A binder for this site on a Staphylococcus pathogenicity island protein had to meet two kinds of chemistry at once. One target helix exposed leucine, isoleucine and phenylalanine side chains, while a neighboring region was rich in lysine and arginine. The problem was to cover the oily surface while leaving the charged groups with partners or access to water.

Target sequence: MKMNVKEPVLSQEHLDVWNVLNNSEAKYVTIKKLLTLLHKPASYKRKLNKIIYDLVVVHCFPIGSSNVSDARGYFIIKNQSDKDLAVITLHNFIEGNCRRLEAVKQIEF

Starting design, a minibinder of 74 residues: YSEAMKRILRLLQDEDIQKVIEKLANYYADNPDISDDDFRKIFIAALNAKGVSDDDAEVLFQIFMDIWNIGDDD

Here is the predicted structure of the unmutated complex.
């Protein structure tokens, strides 16, 4: 018997997260706000982040993320500016950690 | 791009590495009681098994955690 590994199915749980985000009056929605709107405890945060990952990566929903003070959280990508913000946010995590590694390796003591 | 950044970008685009990281993300999501420190050990060991150096695995772990904490801080 061959065991097939199925990709995550677009469940009601995924759609609930999408609907809350898509119906938000605020452009940027923090994790704390999403948990409140979903009526979920803080312990759900890891699952919520995985659901958003699935929505973007597996199901191609247009969700971006940003960590700057006036644009913190998740948002719907509606234009090129939104897309650019989402891309640069992820790029900066990669670059920042690579630069930090290189700097630490060069420390002399 | 630095040599470290080129190498990390190649790893992030590697299909086998992507599958390992996705399985690790599922594990992290499914086990809310595991500490981040214990998860780090599992993360690094899984990438070491695919031939990823300790240094590169640590960078990938920190990127993972940055992404997982996005939108969390005020």
């Amino acid at each position: 018997m061959k065991m097939n590994v199925k990709e995550p199915v677009l469940s009601q749980e995924h759609l609930d997260v999408w609907n809350v985000l898509n119906n938000s009056e605020a452009k940027y929605v923090t994790i704390k706000k999403l948990l409140t709107l979903l009526h979920k405890p803080a312990s759900y945060k890891r699952k919520l982040n995985k659901i958003i990952y699935d929505l973007v990566v597996v199901h191609c929903f247009p969700i971006g993320s940003s960590n700057v003070s006036d644009a913190r959280g998740y948002f719907i990508i509606k234009n090129q500016s939104d897309k650019d913000l989402a891309v640069i946010t992820l790029h900066n995590f990669i670059e920042g950690n690579c630069r930090r590694l290189e700097a630490v390796k060069q420390i002399e003591f | 791009y630095s040599e470290a950044m080129k190498r990390i970008l190649r790893l992030l685009q590697d299909e086998d590495i992507q599958k390992v990281i996705e399985k690790l993300a599922n594990y992290y999501a499914d086990n809310p009681d595991i500490s981040d420190d214990d998860f780090r050990k599992i993360f690094i060991a899984a990438l070491n098994a695919k031939g990823v150096s300790d240094d590169d695995a640590e960078v990938l772990f920190q990127i993972f955690m940055d992404i997982w904490n996005i939108g969390d801080d005020d």

All structures here were computed models, and all outcomes were predictions drawn from them, not measurements. Each round made one or two substitutions in the running best, which at first was the starting design.

## Round 1: Positions 62 and 74

Changing Q to N at position 62 and D to Q at position 74 left predicted binding about the same. In the binder's fourth helix, Q62 and the shorter N62 both only grazed target N97. At the tail, D74 had been in marginal contact with target R72, and neutral Q74 found no lasting partner. Neither position had much contact to lose, and the starting design was retained.

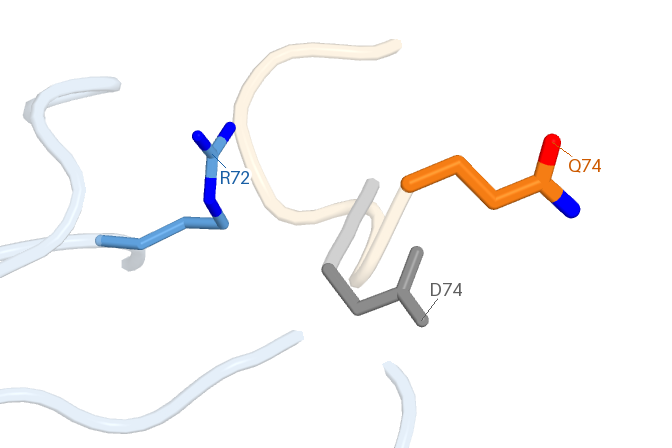
D to Q at position 74, with the old side chain in gray, the new one in orange and target R72 in blue. The close-ups each come from a single predicted structure, whose polar contacts are dashed; the text follows the consensus of the predictions, so the two can differ.

## Round 2: Positions 22 and 55

With E to R at position 22 and D to H at position 55, predicted affinity fell. Binder D55 had formed a salt bridge with target K105 and rested against L101, whereas H55 only brushed L101. Position 22 stayed at the fringe, near target Y53. The lost charge pair was a plausible cause, although the substitutions were not tested separately. Both were dropped.

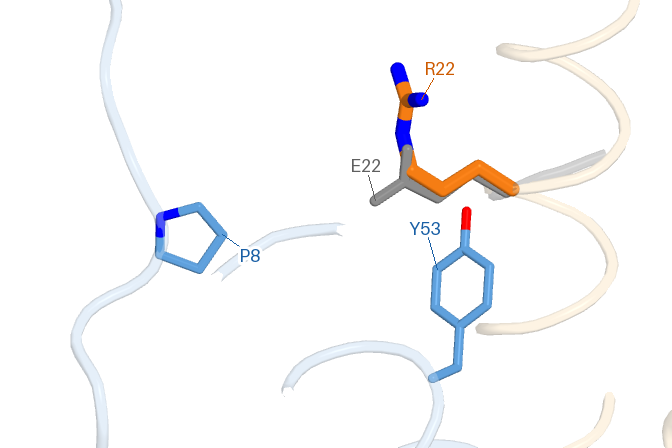
E to R at position 22, with target P8 and Y53.

## Round 3: Positions 34 and 70

Substituting I to M at position 34 and I to V at position 70 increased predicted affinity. Binder residue 34 kept its backbone hydrogen bond to target R46. The smaller V70 preserved contacts with target S65, S66, Y74 and F93 and added N67, while binder W68 came against target R46. Valine may have fitted this surface more comfortably, but the gain belonged to the pair, which entered the running best.

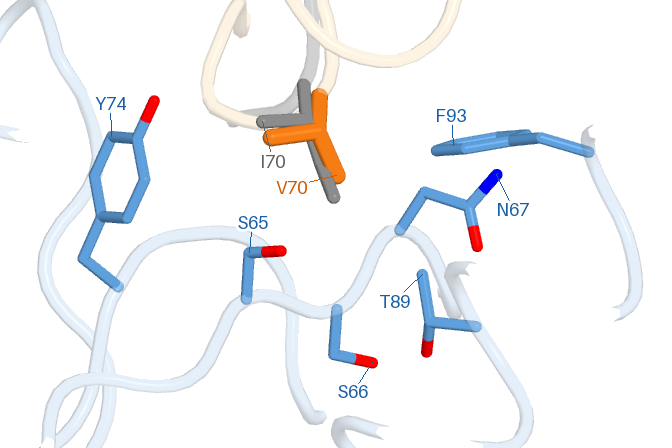
I to V at position 70, with target S65, S66, N67, Y74, T89 and F93.

## Round 4: Position 21

A single substitution, I to W at position 21, was predicted to strengthen binding. In the binder's second helix, I21 had made no consistent contact, and the larger indole just reached target Y53. Meanwhile, binder W68 lost its contact with target R46. These small shifts did not readily explain the improvement. W21 was carried forward.

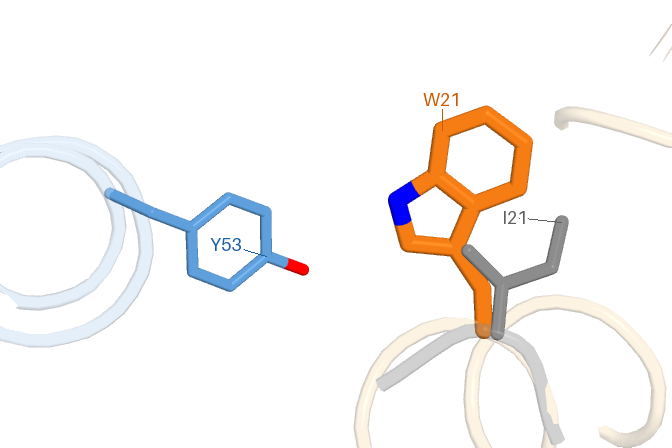
I to W at position 21, with target Y53.

## Round 5: Positions 29 and 34

The combination of A to M at position 29 and M to F at position 34 reduced predicted binding. Binder M29 touched target K47 as well as K50, which alanine had already reached, and F34 kept the backbone bond to target R46. In the tail, however, binder D73 lost its hydrogen bond to target T30 and its contact with K32. The added bulk may have shifted how the binder sat. Neither substitution was kept.

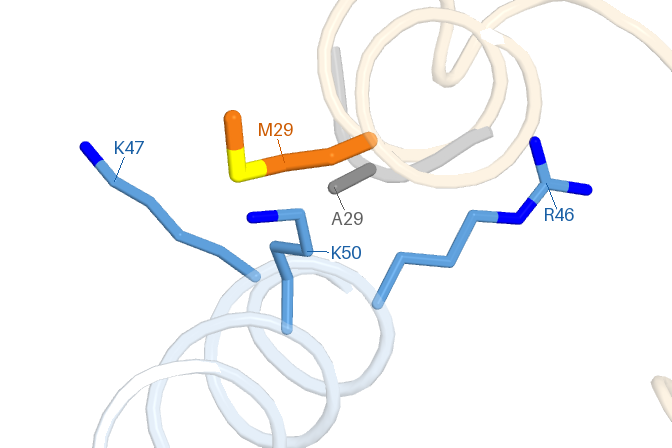
A to M at position 29, with target R46, K47 and K50.

## Round 6: Position 9

After a change of L to K at position 9, predicted affinity decreased. In the binder's first helix, L9 had lain against target I94, while K9 only skimmed I94 and H91. Lysine's charged tip is costly to remove from water, which probably made it a poor cover for this hydrophobic patch. The running best kept L9.

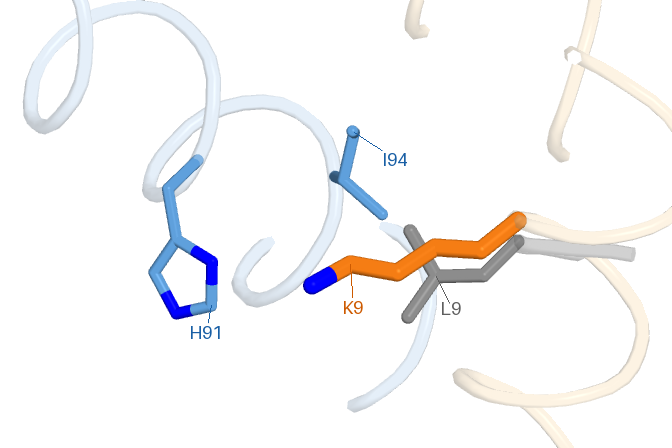
L to K at position 9, with target H91 and I94.

## Round 7: Positions 1 and 34

Changing Y to E at position 1 and M to E at position 34 left predicted affinity essentially level. Binder position 1 lost only a faint contact with target H91. E34 made the same hydrogen bond to target R46 as isoleucine, methionine and phenylalanine had. That bond used the binder's backbone, which likely explained why it survived such different side chains. The running best did not change.

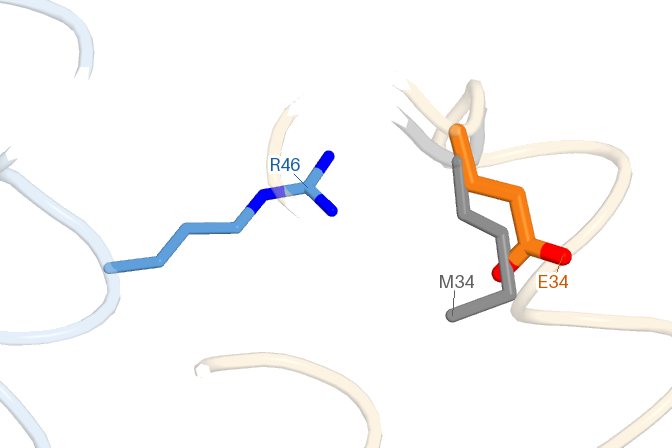
M to E at position 34, with target R46.

## Round 8: Position 71

With G to A at position 71, predicted affinity rose. Binder G71, just past the fourth helix, had shared a backbone-to-backbone hydrogen bond with target I31. Alanine kept this bond and also nestled against target I31, G73 and Y74, while binder D73 gained a hydrogen bond to the backbone of target K32. The added methyl group probably filled a small hollow and may have steadied the tail. A71 joined the running best.

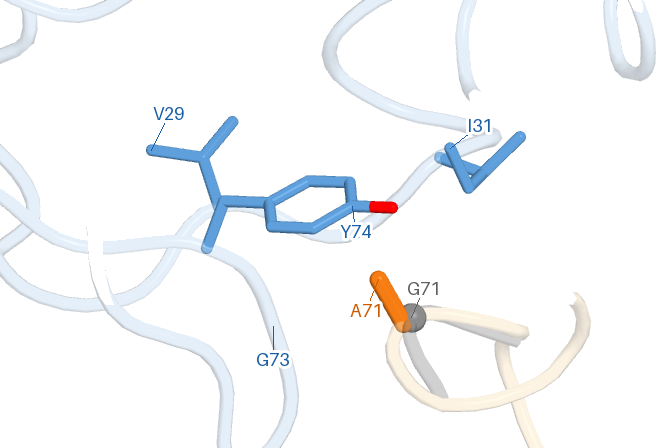
G to A at position 71, with target V29, I31, G73 and Y74.

## Round 9: Position 25

Substituting A to V at position 25 made no clear difference to predicted binding. Valine kept the second helix's contact with target K50 and extended to Y53, and binder W68 again met target R46. There appeared to be room for a branched side chain, but touching more of the target brought no evident benefit. A25 stayed.

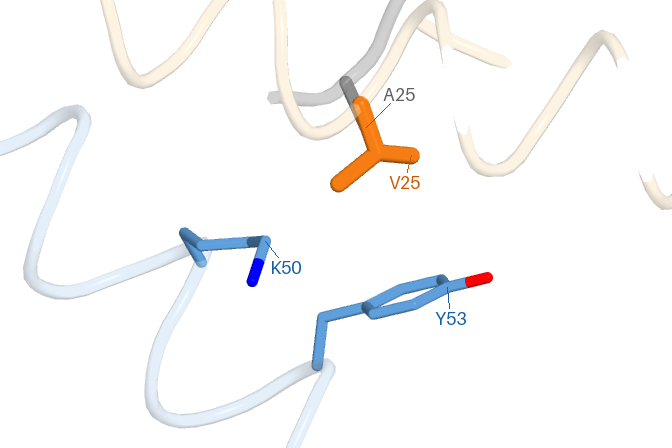
A to V at position 25, with target K50 and Y53.

## Round 10: Position 63

The substitution I to M at position 63 was predicted to weaken binding. Binder I63 had contacted target I94 and N97, whereas methionine held only I94. In the first helix, binder M5 lost target C98 and binder L9 lost target I94, and new contacts elsewhere with target C98 and Y53 did not compensate. Branched isoleucine may have supported the surrounding hydrophobic cluster better than flexible methionine. I63 was retained.

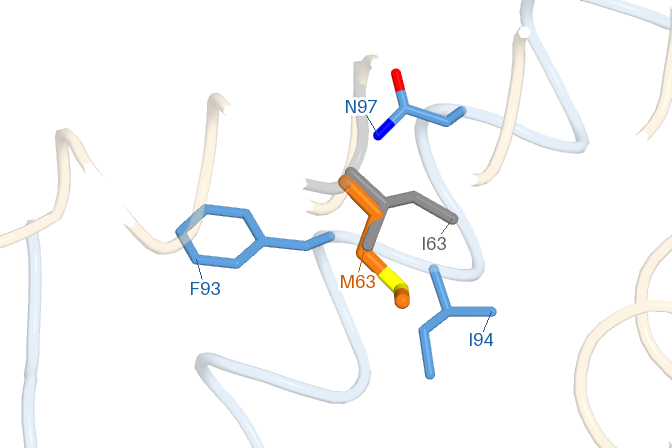
I to M at position 63, with target F93, I94 and N97.

## Round 11: Positions 31 and 74

With N to S at position 31 and D to Y at position 74, predicted binding was roughly unchanged. In the binder's loop, S31 made the same backbone hydrogen bond to target R46 as N31. Y74 leaned on target R72, which aspartate had only grazed. Aromatic rings often pair well with arginine, but such a contact may have counted for little at the chain's end. Neither substitution was adopted.

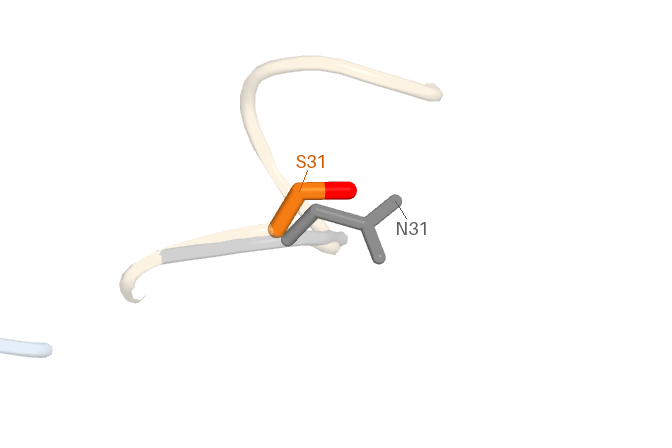
N to S at position 31, with no target residue near enough to be drawn.

## Round 12: Position 71

Changing A to S at position 71 lowered predicted affinity. Serine preserved the backbone bond to target I31 and the contacts with G73 and Y74, but no longer fitted closely against I31. Binder D73 also lost its bond to the backbone of target K32. Together with the glycine comparison, this suggested a preference for a small nonpolar side chain, and A71 remained.

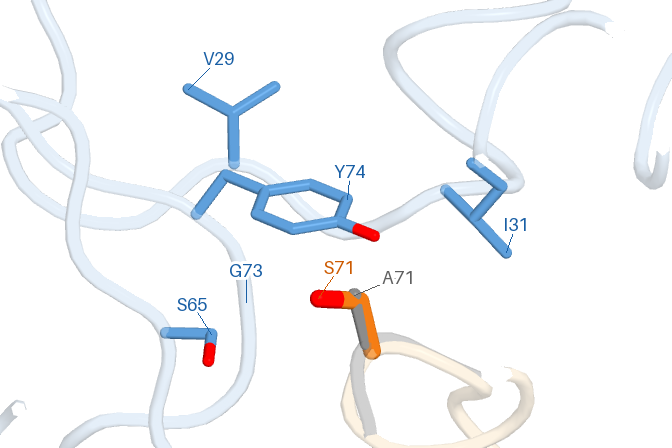
A to S at position 71, with target V29, I31, S65, G73 and Y74.

## Round 13: Positions 29 and 66

When A to W at position 29 was paired with D to F at position 66, predicted affinity fell sharply. Binder A29 had sat against target K50, and binder D66 had contacted target F93 and hydrogen-bonded to N97. The altered binder could not be placed reliably on the target, so its new contacts were unknown. Crowding by either ring, or loss of the polar bond, could have contributed. Both substitutions were discarded.

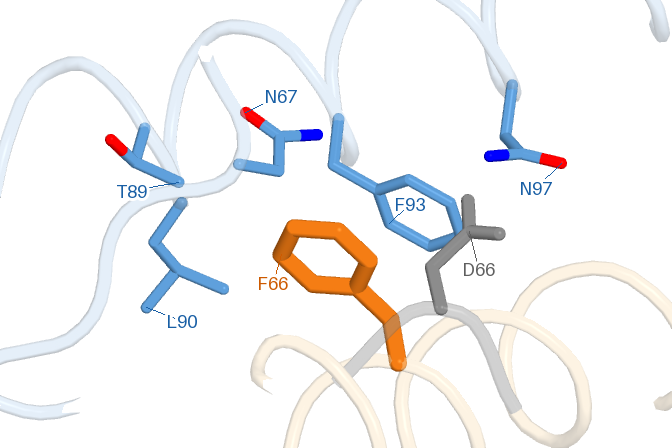
D to F at position 66, with target N67, T89, L90, F93 and N97.

## Round 14: Positions 56 and 62

Substituting D to Y at position 56 and Q to G at position 62 improved predicted binding. Binder D56 had lacked a stable partner, but Y56 lay against target L101. G62, like glutamine, hardly met target N97. Elsewhere, binder S2 gained a hydrogen bond to target E102, and binder A4 and W68 reached target C98 and Y53, respectively. Covering leucine with a ring was a plausible benefit, though neither substitution was isolated. Both were carried forward.

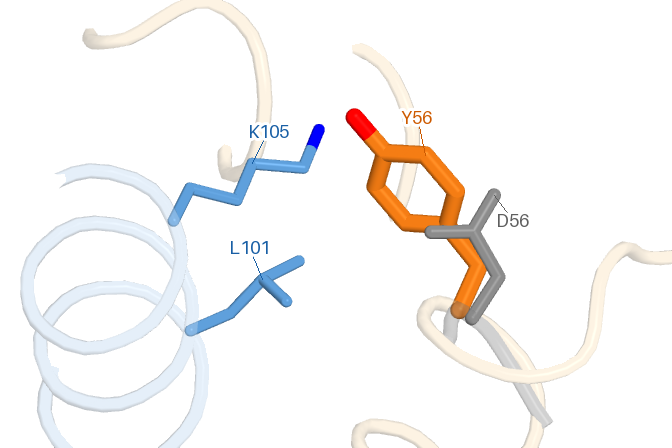
D to Y at position 56, with target L101 and K105.

## Round 15: Position 36

After D to A at position 36, predicted affinity held about steady. In the binder's third helix, D36 had formed a salt bridge with target R46, which alanine scarcely reached. The bridge may have added little because water competes for charged groups and the binder had other hydrogen bonds to this arginine. The running best kept D36.

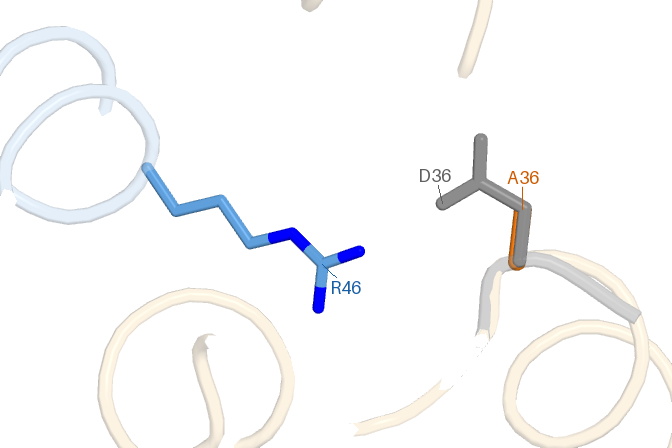
D to A at position 36, with target R46.

## Round 16: Position 62

A change of G to T at position 62 decreased predicted affinity. Threonine formed a hydrogen bond to target N97, which glycine had only approached, and the backbone of binder A4 gained one to target E102. Binder W68 exchanged its contact with target Y53 for one with R46. That rearrangement may have outweighed the new bonds, but the contacts gave no clear explanation. G62 was kept.

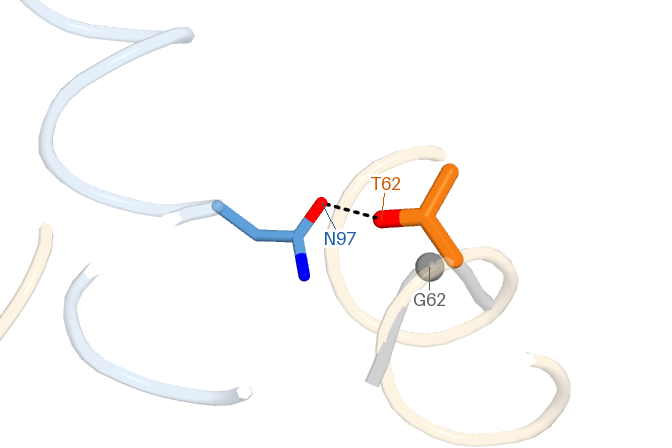
G to T at position 62, with target N97.

## The resulting design

The overall best was the design from round 14, with predicted binding far better than at the start. It carried I to W at position 21, I to M at position 34, D to Y at position 56, Q to G at position 62, I to V at position 70 and G to A at position 71. Its interface was modeled with confidence.

Final sequence: YSEAMKRILRLLQDEDIQKVWEKLANYYADNPDMSDDDFRKIFIAALNAKGVSDDYAEVLFGIFMDIWNVADDD

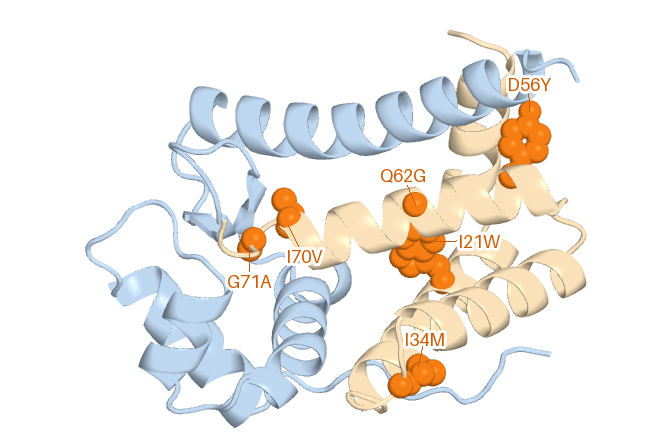
The whole final complex, with the target in pale blue, the binder in pale orange and side chains that differ from the start as orange spheres.

## What this target wanted from a binder

The predictions favored hydrophobic cover along the target helix from L90 to L101, supplied by binder M5, I8, L9, L12, Y56, V59, I63 and I67. Leucine was preferred to lysine at position 9, and isoleucine to methionine at position 63, so both polarity and shape seemed to matter. Beside target I31 and Y74, the models favored compact nonpolar residues, most clearly binder A71 over glycine or serine. Tryptophan was favored at position 21, for uncertain reasons, while M34, Y56 and V70 were adopted only as parts of pairs.

Among the polar contacts, the better-predicted designs retained binder D55 opposite target K105 and binder D66 opposite target N97, though neither was tested alone. Target R46 was held by binder Y28 and the backbone at positions 31 and 34, and its salt bridge to binder D36 appeared dispensable.

The predictions argued against placing charge on the hydrophobic patch, a hydroxyl at position 71, or threonine in place of glycine at position 62. They also suggested caution with bulk at position 29, which was tried only alongside other substitutions. An extra contact or hydrogen bond did not by itself ensure higher predicted affinity, especially when existing contacts were lost elsewhere.